An isoleucine sits on a helix of the phosphomevalonate dehydratase small subunit from an unclassified Candidatus Bathyarchaeota, and every helix of our 76-residue minibinder reaches toward it. All structures and binding outcomes here come from computation, with nothing measured at the bench.

The target sequence: MRSIEIEIKGRGLIHGIAQGEALVTSQPISFLGGVDPKTGLIIEKGHEIEGSNITKKILIFPNGKGSTVGSYTLFAMAKNGTKPAGIINRKTEPIIAAGCAIAKIPLIDNPEIDPIKQIDTGDFVIINSSEGLIKIKKKET

The starting binder: NDAQINADVEEVLRNFANLAETMGLTSQQMDNILKLVLFSYHMVDPEDIDDKKFFARLYKRAKKMFKRIKEEQAAQ

A model of the two together, with the target as the first chain:
Amino acid sequence: MRSIEIEIKGRGLIHGIAQGEALVTSQPISFLGGVDPKTGLIIEKGHEIEGSNITKKILIFPNGKGSTVGSYTLFAMAKNGTKPAGIINRKTEPIIAAGCAIAKIPLIDNPEIDPIKQIDTGDFVIINSSEGLIKIKKKET
Amino acid sequence: NDAQINADVEEVLRNFANLAETMGLTSQQMDNILKLVLFSYHMVDPEDIDDKKFFARLYKRAKKMFKRIKEEQAAQ
């Protein structure tokens, strides 16, 4: 069985190096009310990944939704030790990007190839956002 | 401690400057974002004194940085 390793480039918004198991969703995430900052669980009822834990994952989703309090939720997650290791978006909202800056969460958006189509939950992902680099080690099947 | 808080503020300021440049945000847009971040922080009223110091210093220093950037842009 051969693993597939893929490199794609994106726009590095919050610089850093992060790696971890990918957690992918096609649905927007509301950090206010949709994520429990004490546990790292997706708690929005009916969400595609409801009940998943985002702690230390490379979290991949299209965009955020919600209010200004979403940025504080990310800070609270950092304080609680429940923040994701890194985030990849199709397009990040400035207020969420500011929250990632404060929470020290490396962040890339606008990848060359749609990350939601390219990456599957369980893949191992490495990001170097200062270089805009995403490395994907596909999970063996 | 004070040194770690200052280092954290410096890191956030660098990231804010990168966000402004990379996303093409004006100093006014960044100032509005900063105000919204601080509004959300005040709404939850965190009890940790180091968190209070962090946000107060971040606000003060980010406001100076955005004002300086605006003044530099106006001088062109």

That isoleucine is the target's I102. It belongs to a largely nonpolar surface that includes target L13, F75, P94 and A98, while target lysines K79 and K104 pair with acidic binder residues. Each trial changes the binder and is judged against the current lead, which at first is the starting design.

## Trial 1: Larger side chains

Problem: Binder M23 rests on target L13 and P94, binder L36 on target T68 and I95, and binder V37 on target I102. Does M23Y/L36Y/V37I strengthen the binder's hold?

Solution: No, predicted binding stays roughly where it was, and the lead is unchanged. Y23 adds a hydrogen bond to the target's T92 backbone, Y36 reaches target V69, and I37 reaches target A98. Binder L25 and S40 lose contacts, which may offset these gains.

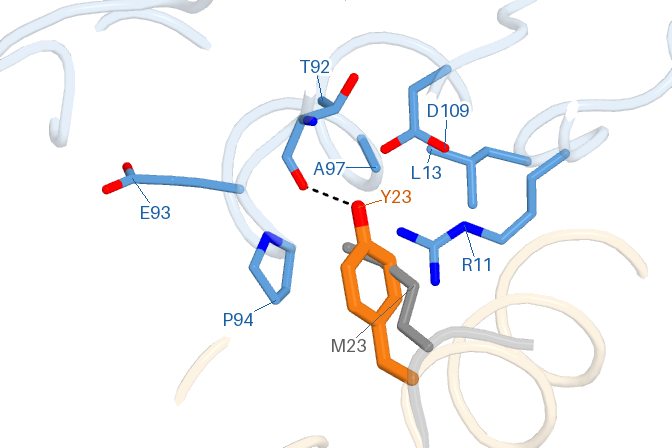
M23Y near target L13, T92 and P94, with the old side chain gray, the new one orange and target residues blue. Each close-up shows one of several predicted models, with close polar atoms joined by dashes; the text follows the consensus of the predictions, so the two can differ.

## Trial 2: A ring at position 19

Problem: Binder E11 forms a salt bridge with target K104, L19 lies against target L13, I14 and A97, and binder S40 meets target V69. Is binding increased, decreased or unchanged by E11Q/L19Y/S40T?

Solution: Decreased, and sharply, in the prediction. The binder shifts, the salt bridge disappears, Y19 loses target I14, and T40 moves onto target Y72, F75 and I102. Tyrosine may be too bulky for the leucine's niche, though its effect is not isolated.

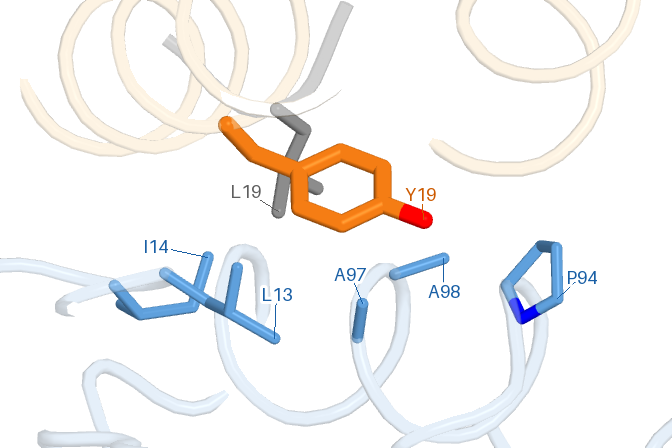
L19Y among target L13, I14, P94, A97 and A98.

## Trial 3: Tryptophan and histidine

Problem: Binder F16 covers target A98, A101 and I102. Binder N18 hydrogen-bonds to the target's H15 and its G12 and L13 backbone, while binder E47 has no steady partner. Can I order F16W/N18H/E47N without worrying about losing binding?

Solution: Yes, binding is predicted to improve, and this becomes the current lead. W16 hydrogen-bonds to the target's A98 backbone but leaves A101. H18 keeps the bonds to target G12 and H15 and lays its ring against L13. Any of the three changes could be responsible.

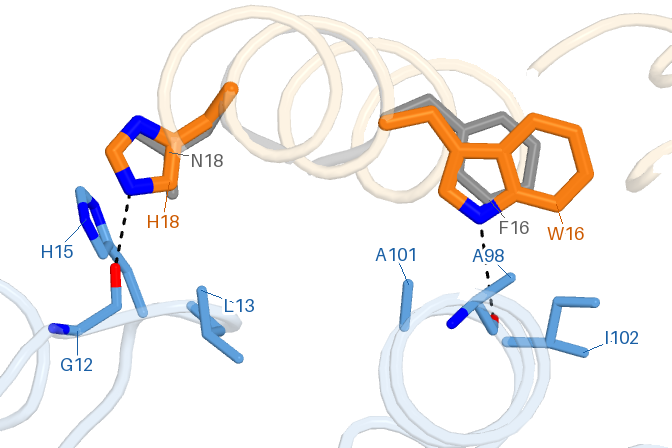
N18H and F16W with target G12, L13, H15, A98, A101 and I102.

## Trial 4: Arginine, phenylalanine and alanine

Problem: Binder D8 pairs with target K104, H18 hydrogen-bonds to target G12 and H15, and the binder's loop residue L25 touches target P94. Does D8R/H18F/L25A tighten the grip?

Solution: No, predicted binding gets much weaker, and the binder cannot be placed reliably. Chemistry suggests possible reasons: arginine puts a positive charge near a lysine, phenylalanine cannot make histidine's hydrogen bonds, and alanine offers little surface to the proline.

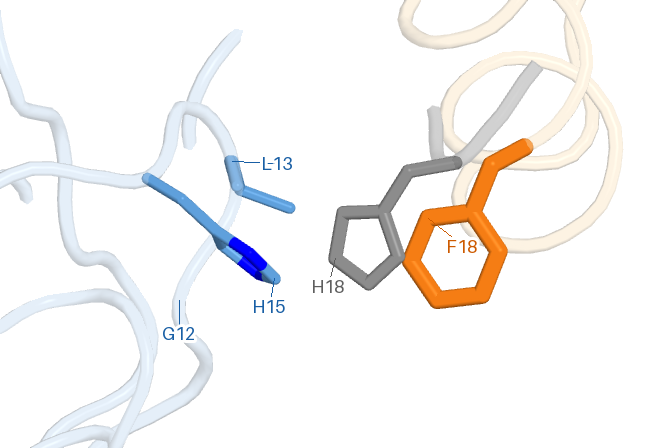
H18F beside target G12, L13 and H15.

## Trial 5: A hydroxyl at position 12

Problem: V12, on the binder's first helix, presses against target I102. Does V12T leave binding increased, decreased or unchanged?

Solution: Decreased, by a large predicted margin. T12 still touches I102, but binder W16 loses its hydrogen bond, and contacts with target V69 and Y72 vanish. Threonine is nearly valine's shape, so the likely cost is a polar hydroxyl placed against a nonpolar surface.

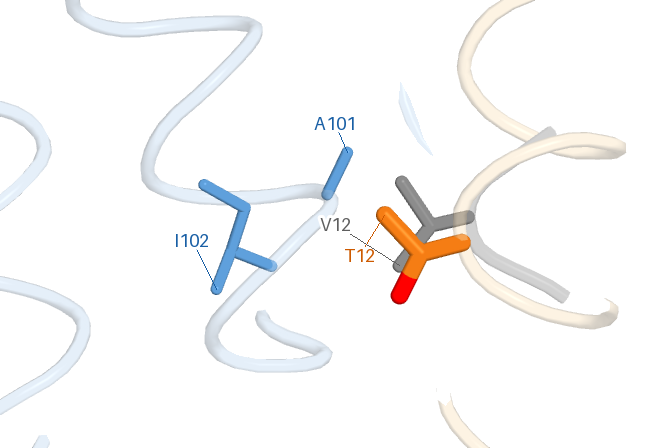
V12T next to target A101 and I102.

## Trial 6: Two charges and a smaller ring

Problem: Binder W16 sits on target A98 and I102, while binder A3 and M43 make no lasting contact. Is A3E/W16F/M43K safe to order without losing binding?

Solution: No, computed binding drops steeply. The binder settles differently, F16 has no stable contact, and binder V44 leaves target Y72. The new charges may contribute, but the contacts do not reveal which change drives the shift.

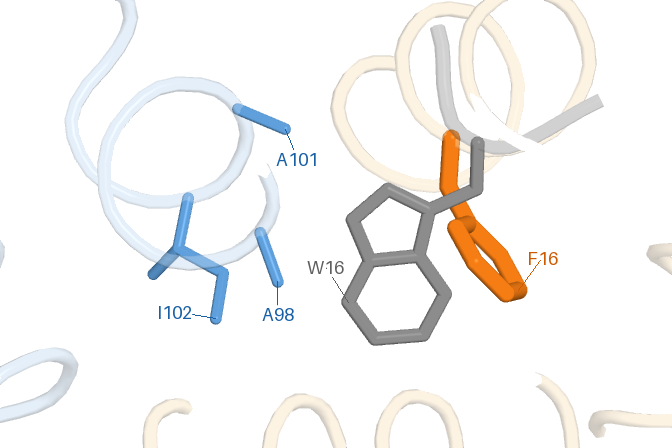
W16F beside target A98, A101 and I102.

## Trial 7: A proline and the acidic pair

Problem: Binder I33 lies on target P94 and I95. Binder D48 and D51 both form salt bridges with target K79, and D51 also touches target F75. Does I33P/D48Q/D51E strengthen binding?

Solution: No, modelled binding is far weaker, with no trustworthy arrangement of the complex. Proline may distort the binder's second helix, and glutamine removes a charge that faced the lysine.

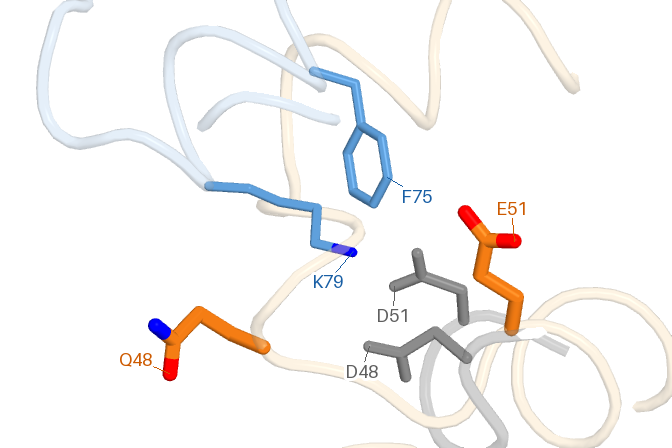
D51E and D48Q near target F75 and K79, with the variant laid onto the earlier design's pose.

## Trial 8: A serine and two histidines

Problem: Binder L25 rests on target P94, while binder E11 and F39 only graze target K104 and V69, respectively. Is binding increased, decreased or unchanged with E11S/L25H/F39H?

Solution: Decreased, greatly so in the prediction. H25 stays on the proline and S11 still grazes the lysine, but H39 finds no steady partner and binder W16 loses its hydrogen bond. Histidine may be too polar for one or both hydrophobic positions.

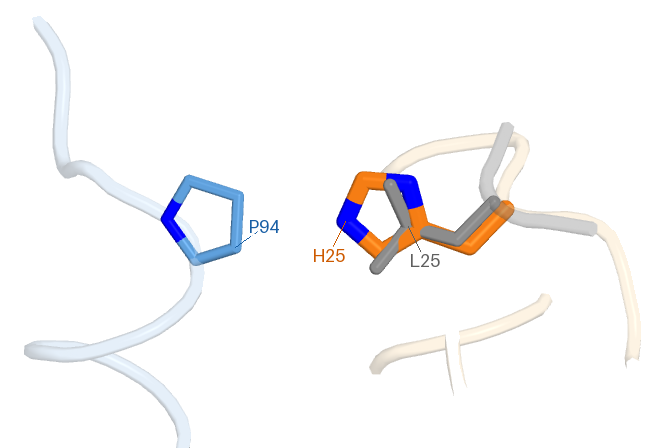
L25H against target P94.

## Trial 9: Position 16 alone

Problem: Binder W16 contacts target A98 and I102 and hydrogen-bonds to the A98 backbone. Can I order W16F by itself without losing binding?

Solution: Yes, predicted binding improves greatly, giving a new current lead that retains N18H/E47N. F16 covers target A98, A101 and I102, binder V12 gains target A101, and binder Q29 and I33 settle on target P94 and A98, respectively.

The smaller ring probably fits this alanine-rich helix well enough to outweigh the lost hydrogen bond. In hindsight, trial 3 seems to improve despite its tryptophan, and the drop in trial 6 points to A3E, M43K or both.

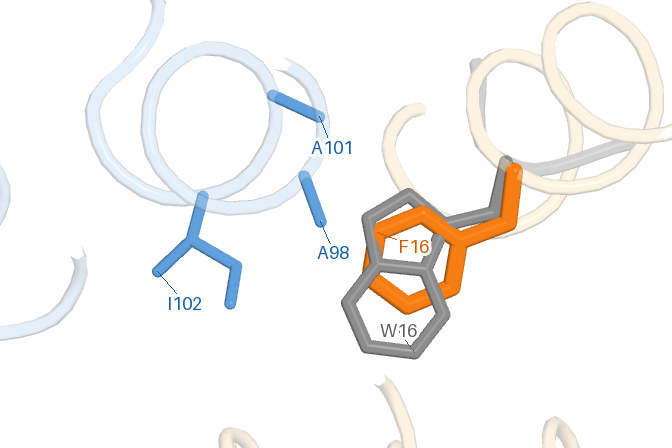
W16F with target A98, A101 and I102.

## Trial 10: An amide at position 11

Problem: Binder E11 now only brushes target K104. Does E11Q strengthen the binder's hold?

Solution: No, computed binding stays about level, so the lead keeps E11. Glutamine brushes the lysine just as lightly, suggesting that this charge contributes little in the current lead.

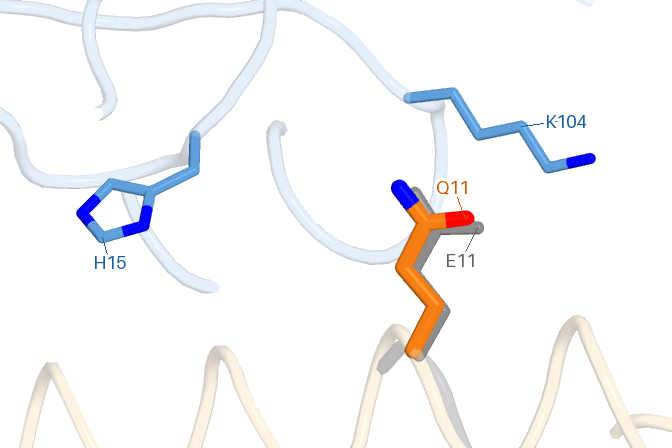
E11Q near target H15 and K104.

## Trial 11: Changes in the first and third helices

Problem: Binder F16 covers target A98, A101 and I102. Binder T22 touches target R11 and makes a backbone hydrogen bond with it, while binder Q73 has no regular contact. Is binding increased, decreased or unchanged by F16W/T22V/Q73R?

Solution: Decreased, with a large predicted loss. V22 preserves both interactions with target R11 and R73 remains unengaged, but W16 makes no steady contact. Given trial 9, tryptophan's bulk is the leading suspect, though the other changes are not cleared.

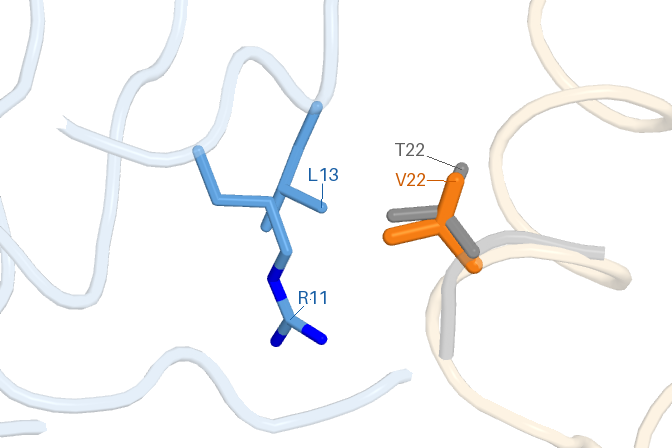
T22V beside target R11 and L13.

## Trial 12: A change in each helix

Problem: Binder L19 nestles among target L13, I14 and A97, binder S40 meets target Y72, and binder L58 skims target I102. Can I order L19D/S40Y/L58P and expect to keep binding?

Solution: No, binding is predicted to fall sharply, and no dependable placement emerges. Plausibly, aspartate brings a charge into a greasy niche, tyrosine crowds the interface, or proline disrupts the third helix.

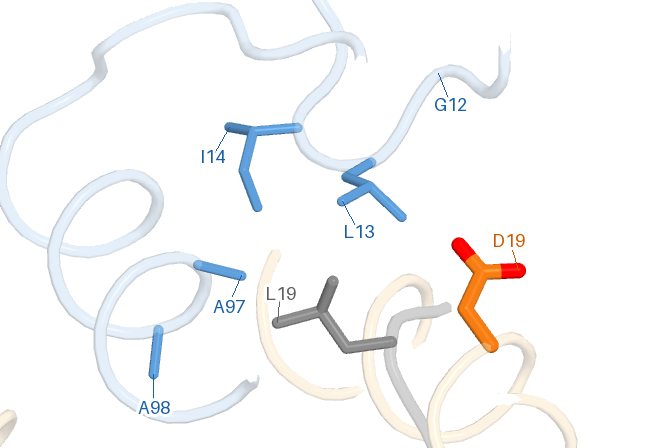
L19D among target L13, I14, A97 and A98, with the variant laid onto the earlier design's pose.

## Trial 13: Lysine, leucine and serine

Problem: Binder N15 touches target I14 and A101, binder S40 touches target Y72, and binder A56 has no steady partner. Does N15K/S40L/A56S make the binder hold on more tightly?

Solution: No, modelled binding is much the same, and the changes are left behind. K15 keeps the same neighbors and L40 adds target I102, but binder V12 loses target A101 and binder L36 loses target Y72. Gains and losses may simply cancel.

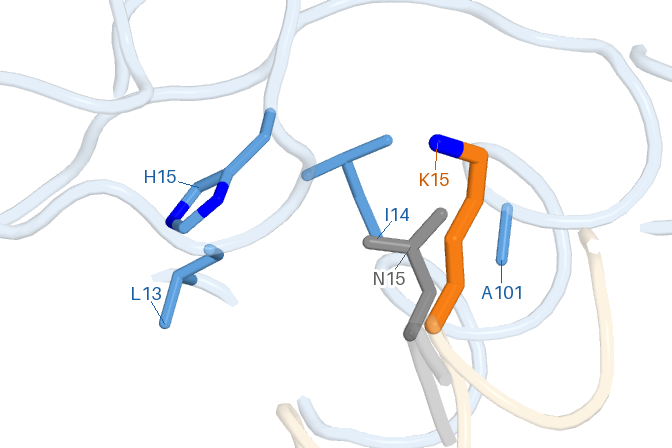
N15K with target L13, I14, H15 and A101.

## Trial 14: Serine at position 29

Problem: Q29, in the binder's second helix, leans on target P94. Does Q29S leave binding increased, decreased or unchanged?

Solution: Essentially unchanged in the prediction, so Q29 stays. Serine still reaches the proline, which suggests that this contact does not need a long side chain.

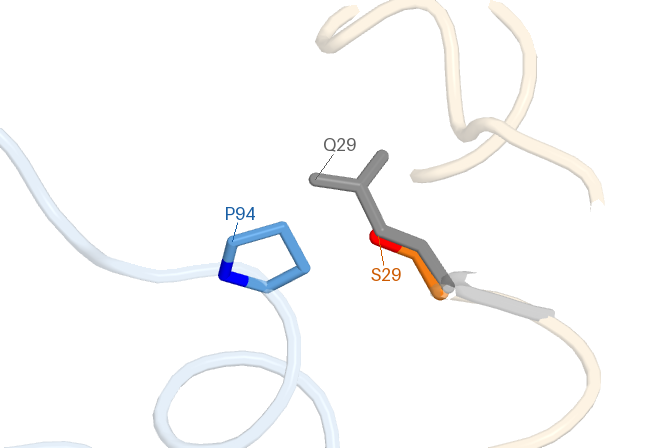
Q29S beside target P94.

## Trial 15: A leucine isomer

Problem: Binder L19 fills the space by target L13, I14 and A97. Can I order L19I without worrying about binding?

Solution: Yes, binding is expected to hold steady, though the lead keeps leucine. I19 retains target L13 and A97 but loses I14. Binder M23 gains target A97, and binder T22 stops packing against target R11. Unlike the tyrosine and aspartate tried earlier, isoleucine preserves both size and nonpolar character, which is probably what counts.

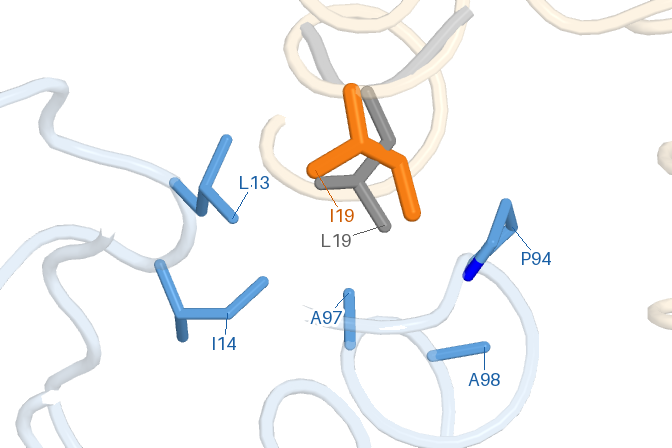
L19I among target L13, I14, P94, A97 and A98.

## Trial 16: Asparagine at position 29

Problem: Binder Q29 lies against target P94. Does shortening it with Q29N strengthen binding?

Solution: No, predicted binding hardly moves, and the lead stands. N29 keeps the proline contact, although binder T22 again loses its packing against target R11. Position 29 appears to accept polar side chains of various lengths.

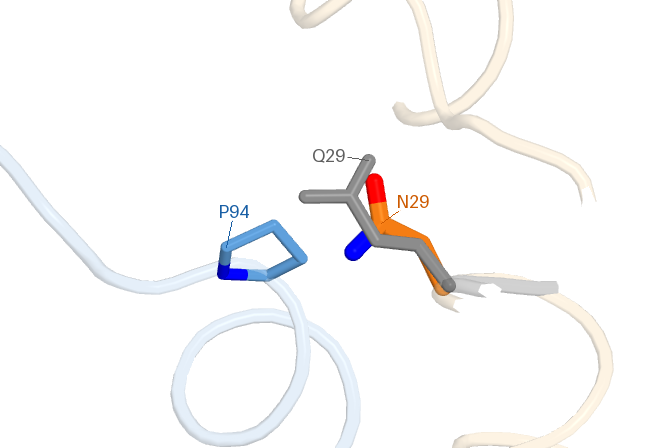
Q29N beside target P94.

## Trial 17: Acidic side chains

Problem: Binder L36 is surrounded by target T68, S71, Y72, I95, A98 and I102. Binder S40 meets target Y72, and binder E11 grazes target K104. Is binding increased, decreased or unchanged by E11D/L36E/S40E?

Solution: Decreased, and heavily, according to the prediction. E36 keeps only target T68, E40 touches target V69 and Y72, and D11 remains marginal. A charge in leucine's largely nonpolar pocket is the likeliest cause, although the changes are not tested separately.

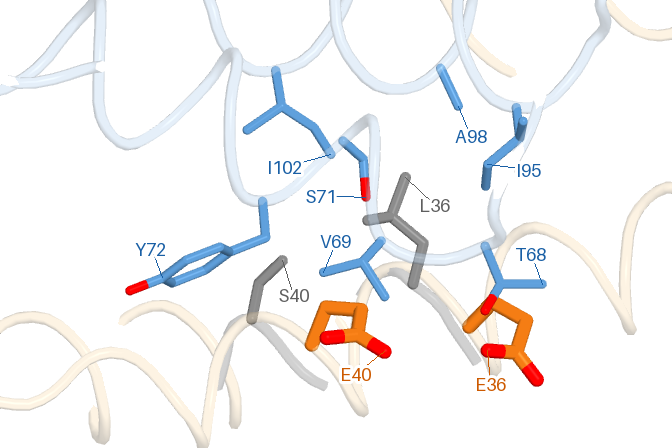
L36E and S40E with target T68, V69, S71, Y72, I95, A98 and I102.

## What this target wants

The best design is the lead from trial 9. It differs from the start only by N18H/E47N and is predicted to bind far better, with a confidently modelled interface. Of the two, only H18 steadily touches the target, making it the likelier contributor, but the pair is never separated.

The final binder: NDAQINADVEEVLRNFAHLAETMGLTSQQMDNILKLVLFSYHMVDPNDIDDKKFFARLYKRAKKMFKRIKEEQAAQ

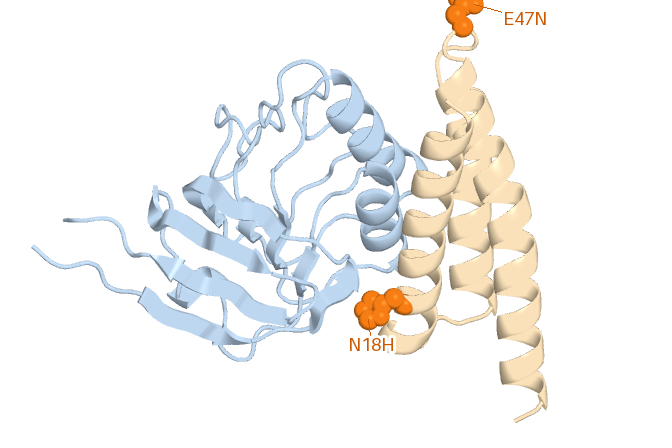
The whole final complex, with the target pale blue, the binder pale orange and the side chains changed by N18H/E47N as orange spheres.

The predictions favor a nonpolar center with closely fitted side chains. On the binder, that means valine at 12 and phenylalanine at 16 against target A101 and I102, and leucine or isoleucine at 19 against target L13 and A97. Binder L36 spans the space between the target's helices, and binder F55 covers target F75 and I102.

Around that center, the favored design has polar anchors: binder H18 hydrogen-bonds to target G12 and H15, binder D8 pairs with target K104, and binder D48 and D51 pair with target K79. There is some latitude at binder positions 11, 15, 29 and 40.

The clearest things to avoid, each isolated by a single change, are threonine at 12 and tryptophan at 16, even when the tryptophan adds a hydrogen bond. With less certainty, because the changes come in groups, the predictions also disfavor charges at 19 or 36, prolines within helices, and removing the polar anchors.